# Fitting an antibody to the helices and strands of a NIPSNAP protein

A surface that mixes hydrophobic side chains with charges of both signs poses an awkward chemical problem: a binder must cover the greasy parts without burying a charge unpartnered. Here that surface spans helices, strands and loops of a NIPSNAP family protein from Pseudoxanthomonas, and the binder is an antibody Fv. All structures and binding effects below are computed, not measured in a laboratory.

Target sequence: MKQTVEIRSYNLKPGSRERFGRIAAETVMPMLVRWGTEVVRHGASEHDQDSYFLIRAYANLEDRQQRQDAFYGSDEWKLGPRESVLELIESFTSLVLELDSATIAGLRGESKQEGEEQA

Starting Fv: VH: EVQLEESGPELVKPGASVKISCKASGYTFVNYQDNWLRQKPGQGLEWIGWVDNEYDIYNEKFKDKATLTADTSSSIVYMHLSSLTSDDNAVYFCTRRVTFLGLEYWGEGTLLTVSS VL: DILMTQTPLSLPVSLGDQASISCRSSQSLLRSNGNNQLEWYLQKPGQSPTLLIYKASNRASGVPDRFSGSGSGTDFTLKISRVEAEDLGVYYCFQTFTLRHTFGAGTKLEVK

This is the structural model for those sequences.
Amino acid sequence: MKQTVEIRSYNLKPGSRERFGRIAAETVMPMLVRWGTEVVRHGASEHDQDSYFLIRAYANLEDRQQRQDAFYGSDEWKLGPRESVLELIESFTSLVLELDSATIAGLRGESKQEGEEQA
Amino acid sequence: EVQLEESGPELVKPGASVKISCKASGYTFVNYQDNWLRQKPGQGLEWIGWVDNEYDIYNEKFKDKATLTADTSSSIVYMHLSSLTSDDNAVYFCTRRVTFLGLEYWGEGTLLTVSS
Amino acid sequence: DILMTQTPLSLPVSLGDQASISCRSSQSLLRSNGNNQLEWYLQKPGQSPTLLIYKASNRASGVPDRFSGSGSGTDFTLKISRVEAEDLGVYYCFQTFTLRHTFGAGTKLEVK
């Protein structure tokens, strides 16, 4: 079974990545999930100090459009974190491709570290 | 085949507002960035701003002049220009970045004439 | 905002000549992945602009190979190996490194 996967790379303003990551983890990703978006993985890119990635999955391209329109058009996004997020982003790029379920599962990786409990 | 159709020429009085539309037809894109440009007679291109399904970003020069909105259900993007003066006389282009390689699709331009 | 400076502002040529247009940015357009966020556009008289070059050096679909882009960081060049009549018009460089994009002032390519 294949799904549409978006891989997004943000280039952040210098010194902004720690704050961006907190907003992402504590506010935006939980909000995306509540709005029905499958957040596969997100985090700091290992190649520099100012890049952050986000991987999301959708059933197909039409599903991606509908879900993004609903979330980014919402008052919760617009009146909540949007301005805080936007002020930290210098630029971004997106790739959209088809991946099978096994590959998507591999991209999730482990969400827990040994010795830590997560609900 | 993707086509961008801008609304036709506008003749307006000083102080008025105008809403210029940009309609995409043909292939429907799920990830695009709609850009707006101004070109005064005999002058170069000025970038006004862009809008997508997440953000609307403006050149600081135009932040109090232009508002970009998208109606994703109809594939139409609008640019609202307010408090018009003769300084706003120009051709206004809409253009869309779809594959994020460049501005690949262009409207024909909308001539705006502000006269008393 | 990133300032984009094009030189020359006017470039008279004879048909068949090589032409070279410079674009300089006030800060680097080079991303960590090696891509420069610099594009070149041609606007012929009375027409909408068309994309020539993206990421500083890649020709857009349908653009003849007499057009080439080069440069990195803050200094970029568009070259036309043999100017044809259809190449006349105004050339613009355009940066997309930041969310607020910026055009150069343009270079008018015209017959001597």
């Amino acid at each position: 079974m294949k799904q549409t996967v978006e891989i997004r790379s943000y280039n952040l303003k210098p010194g902004s990545r720690e704050r961006f990551g907190r907003i992402a983890a504590e506010t935006v990703m939980p909000m995306l999930v509540r709005w029905g978006t499958e957040v596969v993985r997100h985090g700091a890119s290992e190649h520099d100090q100012d890049s952050y990635f986000l991987i999301r999955a959708y059933a197909n391209l039409e599903d991606r459009q509908q879900r993004q329109d609903a979330f980014y058009g919402s008052d919760e996004w617009k009146l909540g974190p949007r301005e805080s997020v936007l002020e930290l982003i210098e630029s971004f790029t997106s790739l959209v491709l088809e991946l099978d379920s096994a590959t998507i599962a591999g991209l999730r990786g482990e969400s827990k570290q040994e010795g830590e409990e997560q609900a | 085949e993707v086509q961008l159709e801008e609304s036709g020429p506008e003749l307006v009085k000083p102080g008025a507002s105008v809403k210029i539309s940009c309609k995409a037809s043909g292939y429907t894109f799920v990830n695009y960035q709609d850009n707006w440009l101004r070109q005064k007679p005999g002058q170069g291109l000025e970038w006004i701003g862009w809008v997508d399904n997440e953000y609307d970003i403006y050149n600081e020069k135009f932040k109090d002049k232009a508002t970009l909105t998208a109606d994703t259900s109809s594939s139409i993007v609008y640019m609202h220009l307010s408090s018009l003066t003769s300084d706003d006389n120009a051709v206004y282009f809409c253009t869309r970045r779809v594959t994020f390689l460049g501005l690949e699709y262009w409207g024909e331009g909308t001539l705006l004439t502000v006269s008393s | 905002d990133i300032l984009m400076t094009q030189t020359p502002l006017s470039l008279p040529v004879s048909l068949g000549d090589q032409a070279s247009i410079s674009c300089r940015s006030s800060q680097s357009l080079l991303r960590s992945n090696g891509n420069n966020q610099l594009e070149w556009y041609l606007q012929k008289p009375g027409q909408s602009p068309t994309l020539l070059i993206y990421k500083a050096s890649n020709r857009a679909s349908g653009v003849p190979d007499r057009f080439s882009g080069s440069g990195s960081g803050t200094d970029f060049t568009l070259k036309i190996s043999r100017v044809e009549a259809e190449d006349l018009g105004v050339y613009y460089c355009f940066q997309t490194f930041t969310l607020r994009h910026t055009f150069g002032a343009g270079t008018k390519l015209e017959v001597k």

H: and L: mark the antibody's heavy and light chains, each numbered sequentially; unprefixed residues belong to the target. Each round is compared with the parent sequence, the best design up to that point.

## Round 1: H:Val30 and H:Asn53

Combining H:p.Val30Thr with H:p.Asn53Ser is likely a major setback. In the parent, H:Val30 of CDR-H1 rests against Leu61, and H:Asn53 of CDR-H2 hydrogen-bonds to Gln68, both on the target's helical surface. Threonine makes a nonpolar contact partly polar, and serine may be too short to reach the glutamine. The variant cannot be placed reliably on the target, and either edit could be responsible.

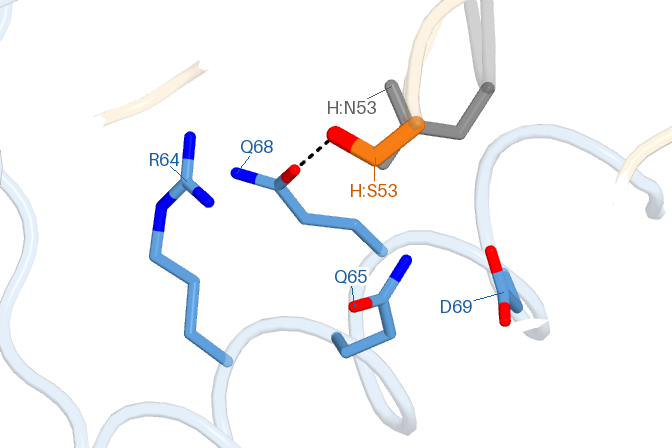
H:p.Asn53Ser near Arg64, Gln65, Gln68 and Asp69, with the old side chain gray, the new one orange and target residues blue. In every panel, a dashed line is a polar contact in that particular model; the description keeps to bonds found in a majority of the models.

## Round 2: H:Asp56 and L:Thr98

The variant with H:p.Asp56Trp and L:p.Thr98Lys, modelled with the target, seems a far weaker binder. H:Asp56 of CDR-H2 forms a salt bridge with Arg82, which a bulky, neutral indole cannot reproduce. L:Thr98 of CDR-L3 only grazes Glu90. The lost charge pair is my first suspect, but no dependable complex emerges to check it against.

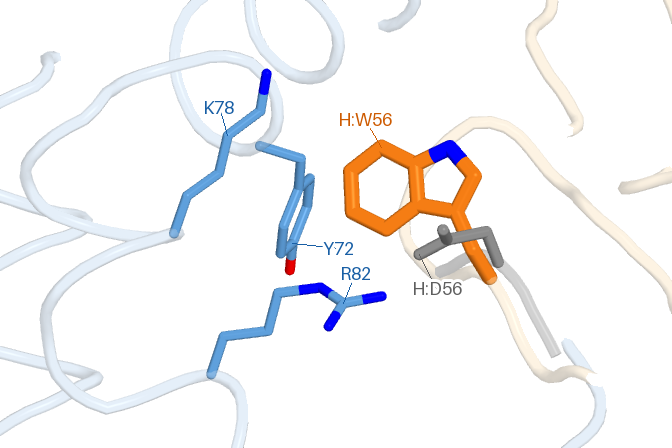
H:p.Asp56Trp with Tyr72, Lys78 and Arg82.

## Round 3: H:Asn53 and H:Tyr55

According to the model, H:p.Asn53Arg with H:p.Tyr55Asn sharply diminishes binding. The parent's H:Tyr55 ring lies against Leu86 and Phe92, hydrophobic partners that a small amide would cover poorly. Arginine, meanwhile, puts a long cation where asparagine bonds to Gln68. Both changes plausibly hurt, and the binding geometry becomes uncertain.

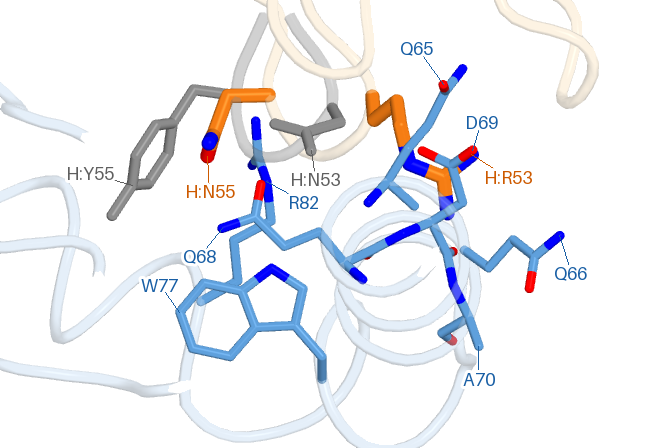
H:p.Tyr55Asn and H:p.Asn53Arg, overlaid on the parent's pose, with Gln68, Asp69, Trp77, Arg82 and neighbours.

## Round 4: L:Arg31 and L:Leu99

Under L:p.Arg31Asp and L:p.Leu99Ala, predicted binding is severely impaired. L:Arg31 of CDR-L1 touches Asn11 and hydrogen-bonds to Ser91; aspartate shortens it and reverses its charge near acidic Glu90. L:Leu99 of CDR-L3 nestles against Ile89, Glu90 and Phe92, with a main-chain hydrogen bond to Glu90, and alanine offers much less surface. The model finds no convincing placement, so these explanations remain inferences.

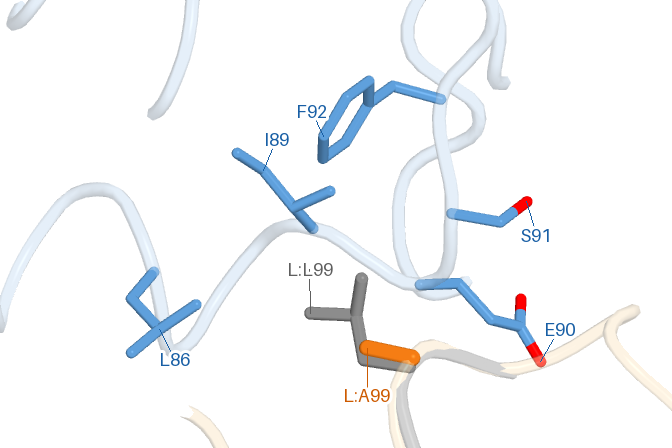
L:p.Leu99Ala, overlaid on the parent's pose, with Leu86, Ile89, Glu90, Ser91 and Phe92.

## Round 5: L:Thr96 and L:Phe97

With L:p.Thr96Val and L:p.Phe97Gly, the Fv is expected to bind better. Neither threonine nor valine at L:96 makes a persistent target contact. L:Phe97 leans on Glu90, whereas glycine merely brushes Glu90 and Ser91. The contacts do not explain the gain, though a change in the conformation of CDR-L3 could. Both edits enter the parent sequence.

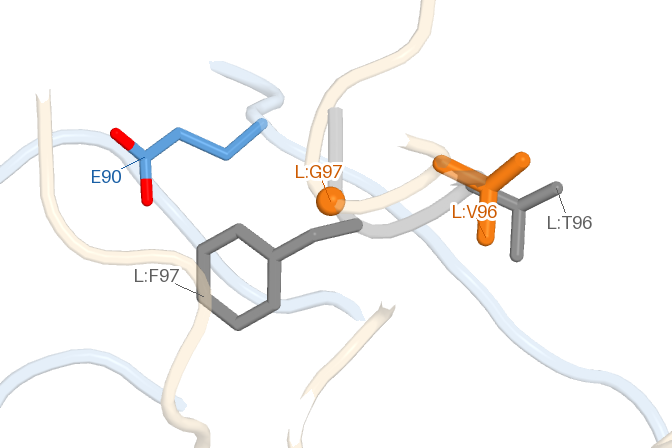
L:p.Phe97Gly and L:p.Thr96Val with Glu90.

## Round 6: H:Asn31, H:Asp56 and L:Leu99

Together, H:p.Asn31Gly, H:p.Asp56Asn and L:p.Leu99Phe are likely a large step backward. In this parent, H:Asn31 of CDR-H1 hydrogen-bonds to Arg64 and the Ser94 backbone, and glycine has no side chain to offer. Asparagine keeps the shape of H:Asp56 but not the charge that pairs with Arg82. Phenylalanine enlarges the residue lying against Leu86, Ile89 and Phe92. The complex is too uncertain to apportion blame.

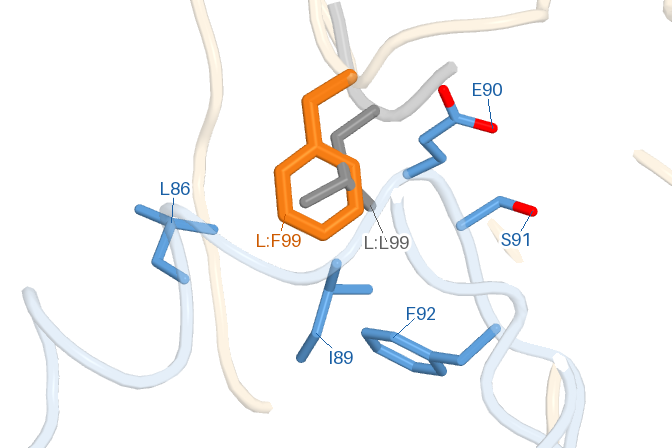
L:p.Leu99Phe with Leu86, Ile89, Glu90, Ser91 and Phe92.

## Round 7: H:Glu54 and H:Asp56

Modelled with the target, the H:p.Glu54Trp and H:p.Asp56Gln variant looks much weaker. H:Glu54 forms a salt bridge with Arg8 and both hydrogen-bonds to and lies against Tyr72, while H:Asp56 engages Arg82. The edits strip both carboxylates from this stretch of CDR-H2, presumably leaving the arginines without counter-charges, and no trustworthy pose remains.

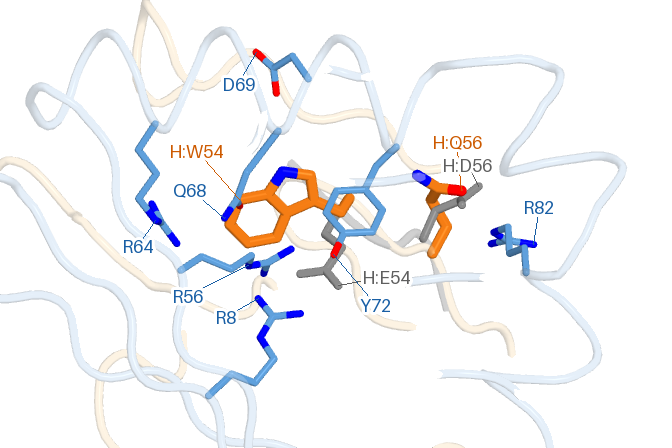
H:p.Glu54Trp and H:p.Asp56Gln with Arg8, Tyr72, Arg82 and surrounding target residues.

## Round 8: L:Gly97

The model suggests L:p.Gly97His has little effect on binding. Glycine skims Glu90 and Ser91; histidine also reaches Asn11, but every touch is light. There appears to be room for a ring here, although this polar one finds no firm partner. The parent sequence keeps glycine.

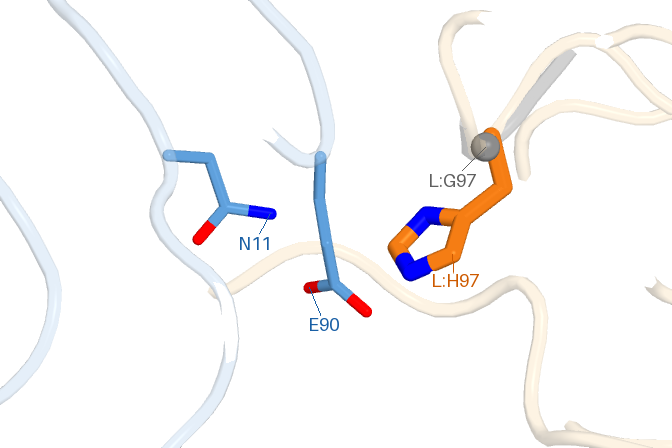
L:p.Gly97His with Asn11 and Glu90.

## Round 9: H:Asn31 and L:Leu99

Binding under H:p.Asn31Trp and L:p.Leu99His is predicted to fall steeply. Tryptophan is unlikely to reproduce the small amide's hydrogen bonds to Arg64 and Ser94, and histidine brings a polar ring to the hydrophobic cluster of Leu86, Ile89 and Phe92. Either mismatch could explain why the Fv no longer docks convincingly.

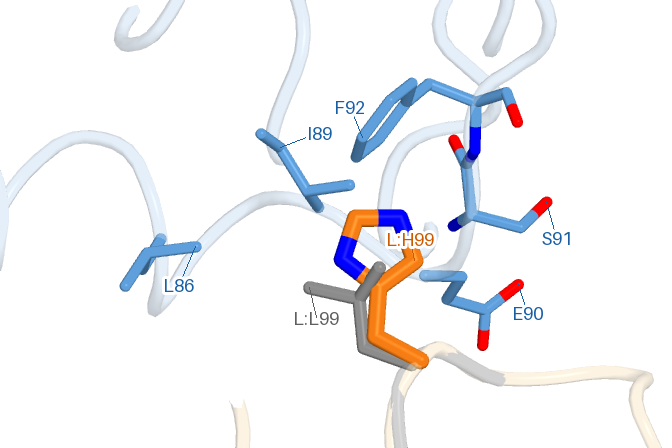
L:p.Leu99His, overlaid on the parent's pose, with Leu86, Ile89, Glu90, Ser91 and Phe92.

## Round 10: L:Leu99

With L:p.Leu99Thr alone, the Fv is expected to bind far worse. This single edit is enough to cost the model a reliable pose. Threonine could in principle keep the main-chain bond to Glu90, so the side chain is the likelier cause: it is shorter, branches near the backbone, and brings a hydroxyl toward Leu86, Ile89 and Phe92.

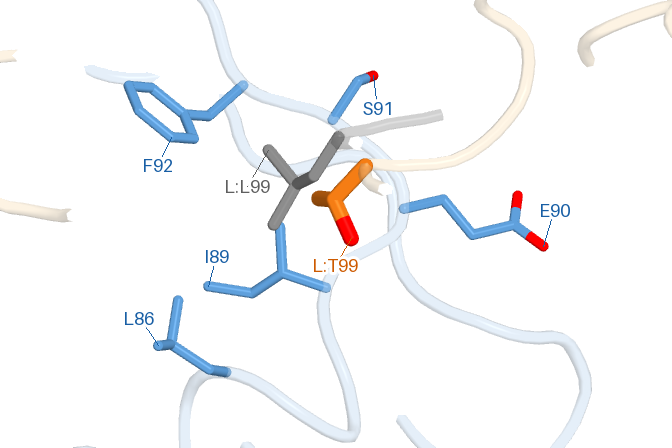
L:p.Leu99Thr with Leu86, Ile89, Glu90, Ser91 and Phe92.

## Round 11: L:Gly97

The edit L:p.Gly97Phe is likely an improvement. Like glycine, the restored ring only brushes Glu90 and Ser91, so direct contacts explain little. It may steady the loop in a way histidine does not. Phenylalanine joins the parent sequence, which now differs from the start only by L:p.Thr96Val. The gain in round 5 therefore seems to have come from valine, despite the glycine.

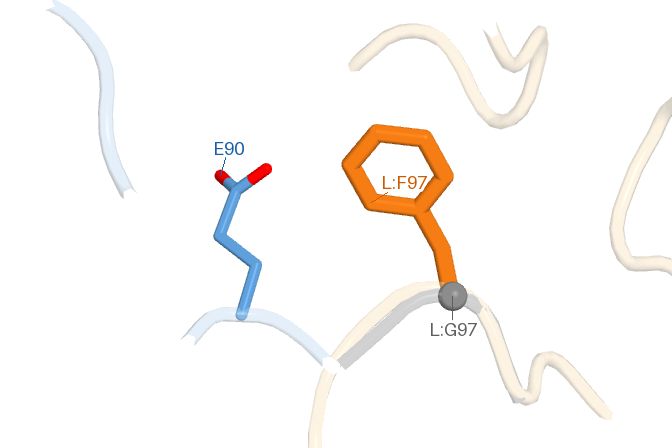
L:p.Gly97Phe with Glu90.

## Round 12: L:Ser32

The L:p.Ser32Lys variant, modelled in the complex, appears to be a stronger binder. In CDR-L1, serine hydrogen-bonds to His47 and Asp48. Lysine gives up those bonds, stays against Asp48 and reaches Asp50 to form a salt bridge. A long, flexible cation plausibly suits this acidic target loop better than a short hydroxyl. The lysine is carried forward.

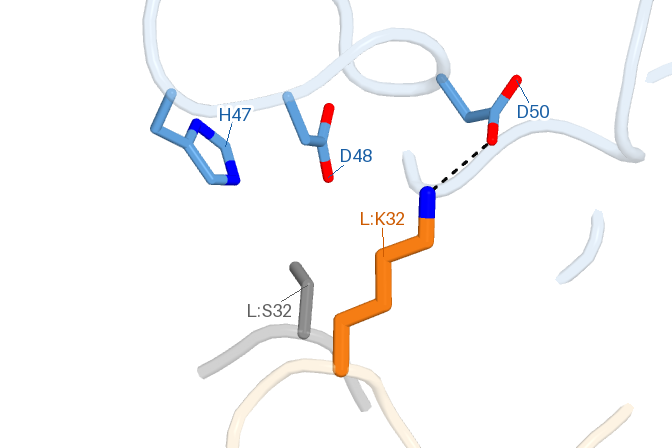
L:p.Ser32Lys with His47, Asp48 and Asp50.

## Round 13: H:Phe29, L:Gln37 and L:His101

From what the model says, H:p.Phe29Pro, L:p.Gln37Glu and L:p.His101Phe together enhance binding. None of these positions, in CDR-H1, CDR-L1 and CDR-L3 respectively, holds a lasting target contact before or after, and framework residue H:Thr72 actually loses its packing against Gln65. The benefit may be indirect, through loop shape, and cannot be assigned to one edit. All three pass into the parent sequence.

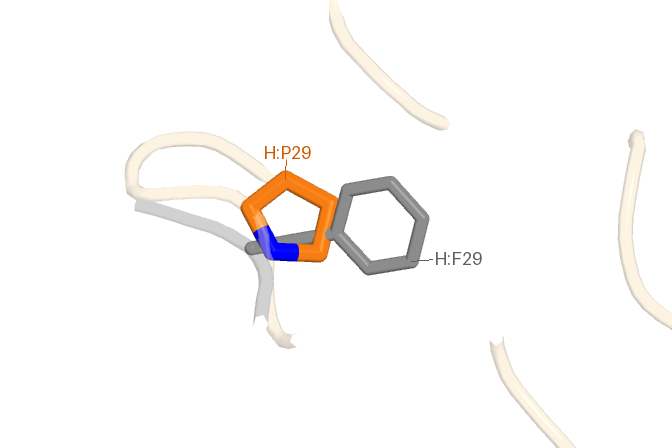
H:p.Phe29Pro, with no target residue close enough to draw.

## Round 14: H:Asn31, H:Asp56 and L:Leu99

Under H:p.Asn31Gly, H:p.Asp56Ser and L:p.Leu99Phe, computed binding is badly impaired. This time there is a pose to inspect. Glycine loses the hydrogen bond to the Ser94 backbone, serine lets go of Arg82, and H:Val30 slips off Val96. Phenylalanine keeps the main-chain bond to Glu90 and packs against Leu86, Ile89, Ser91 and Phe92.

New packing of H:Tyr27 on Leu61, H:Thr72 on Gln65 and H:Phe100 on Leu95 does not compensate. I suspect the lost polar bonds more than the phenylalanine, though the edits are not separated.

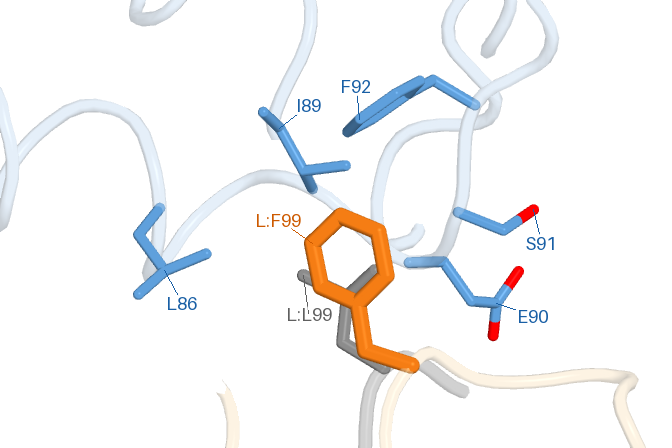
L:p.Leu99Phe with Leu86, Ile89, Glu90, Ser91 and Phe92.

## Round 15: H:Leu103 and L:Asn33

With H:p.Leu103Met and L:p.Asn33Asp, the Fv is predicted to bind better. Neither position, in CDR-H3 and CDR-L1 respectively, engages the target steadily with either side chain. Elsewhere, the H:Pro29 backbone gains a hydrogen bond to Arg64, hinting at a small adjustment of the fit, though its link to either edit is unclear. Both are retained.

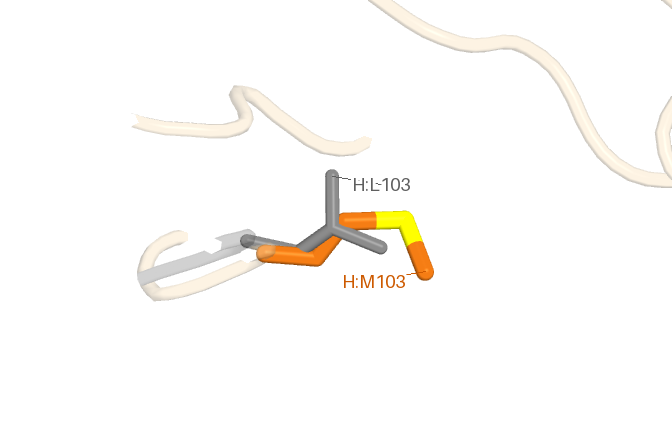
H:p.Leu103Met, with no target residue close enough to draw.

## What the target asks of a binder

The best design is the round 15 variant, predicted to bind far better than the start, with a confidently modelled interface. It carries H:p.Phe29Pro, H:p.Leu103Met, L:p.Ser32Lys, L:p.Asn33Asp, L:p.Gln37Glu, L:p.Thr96Val and L:p.His101Phe.

Final Fv: VH: EVQLEESGPELVKPGASVKISCKASGYTPVNYQDNWLRQKPGQGLEWIGWVDNEYDIYNEKFKDKATLTADTSSSIVYMHLSSLTSDDNAVYFCTRRVTFLGMEYWGEGTLLTVSS VL: DILMTQTPLSLPVSLGDQASISCRSSQSLLRKDGNNELEWYLQKPGQSPTLLIYKASNRASGVPDRFSGSGSGTDFTLKISRVEAEDLGVYYCFQVFTLRFTFGAGTKLEVK

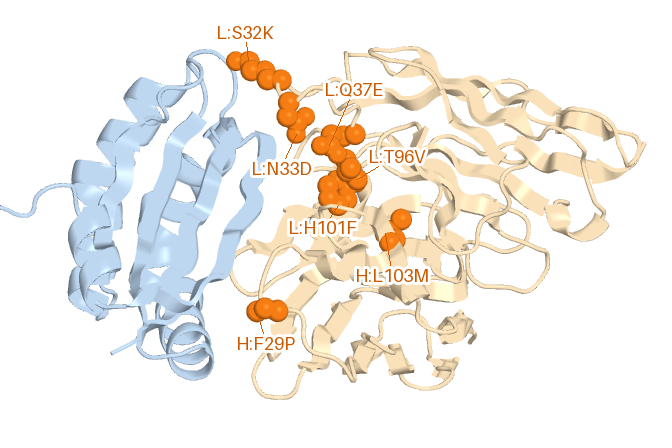
The final complex, with the target pale blue, the binder pale orange and side chains that differ from the start as orange spheres.

The predictions favor covering the hydrophobic patch of Leu86, Ile89 and Phe92 with leucine at L:99, tyrosine at H:55 and isoleucine at H:57. Around it, they favor complementary charges: carboxylates at H:54 and H:56 for Arg8 and Arg82, and cations at L:31 and L:32 for Glu90 and Asp50. Small amides at H:31 and H:53 supply hydrogen bonds to the Ser94 backbone and Gln68. Among these positions, only L:99 and L:32 are tested singly; the rest draw support from modelled contacts and, in most cases, combined edits.

Further gains seem to lie at the margins, with valine at L:96, phenylalanine at L:97 and groups of loop edits that make little direct contact. The predictions argue against shortening L:Leu99 or making it polar, neutralizing the CDR-H2 acids, and trading well-placed hydrogen bonds for extra packing.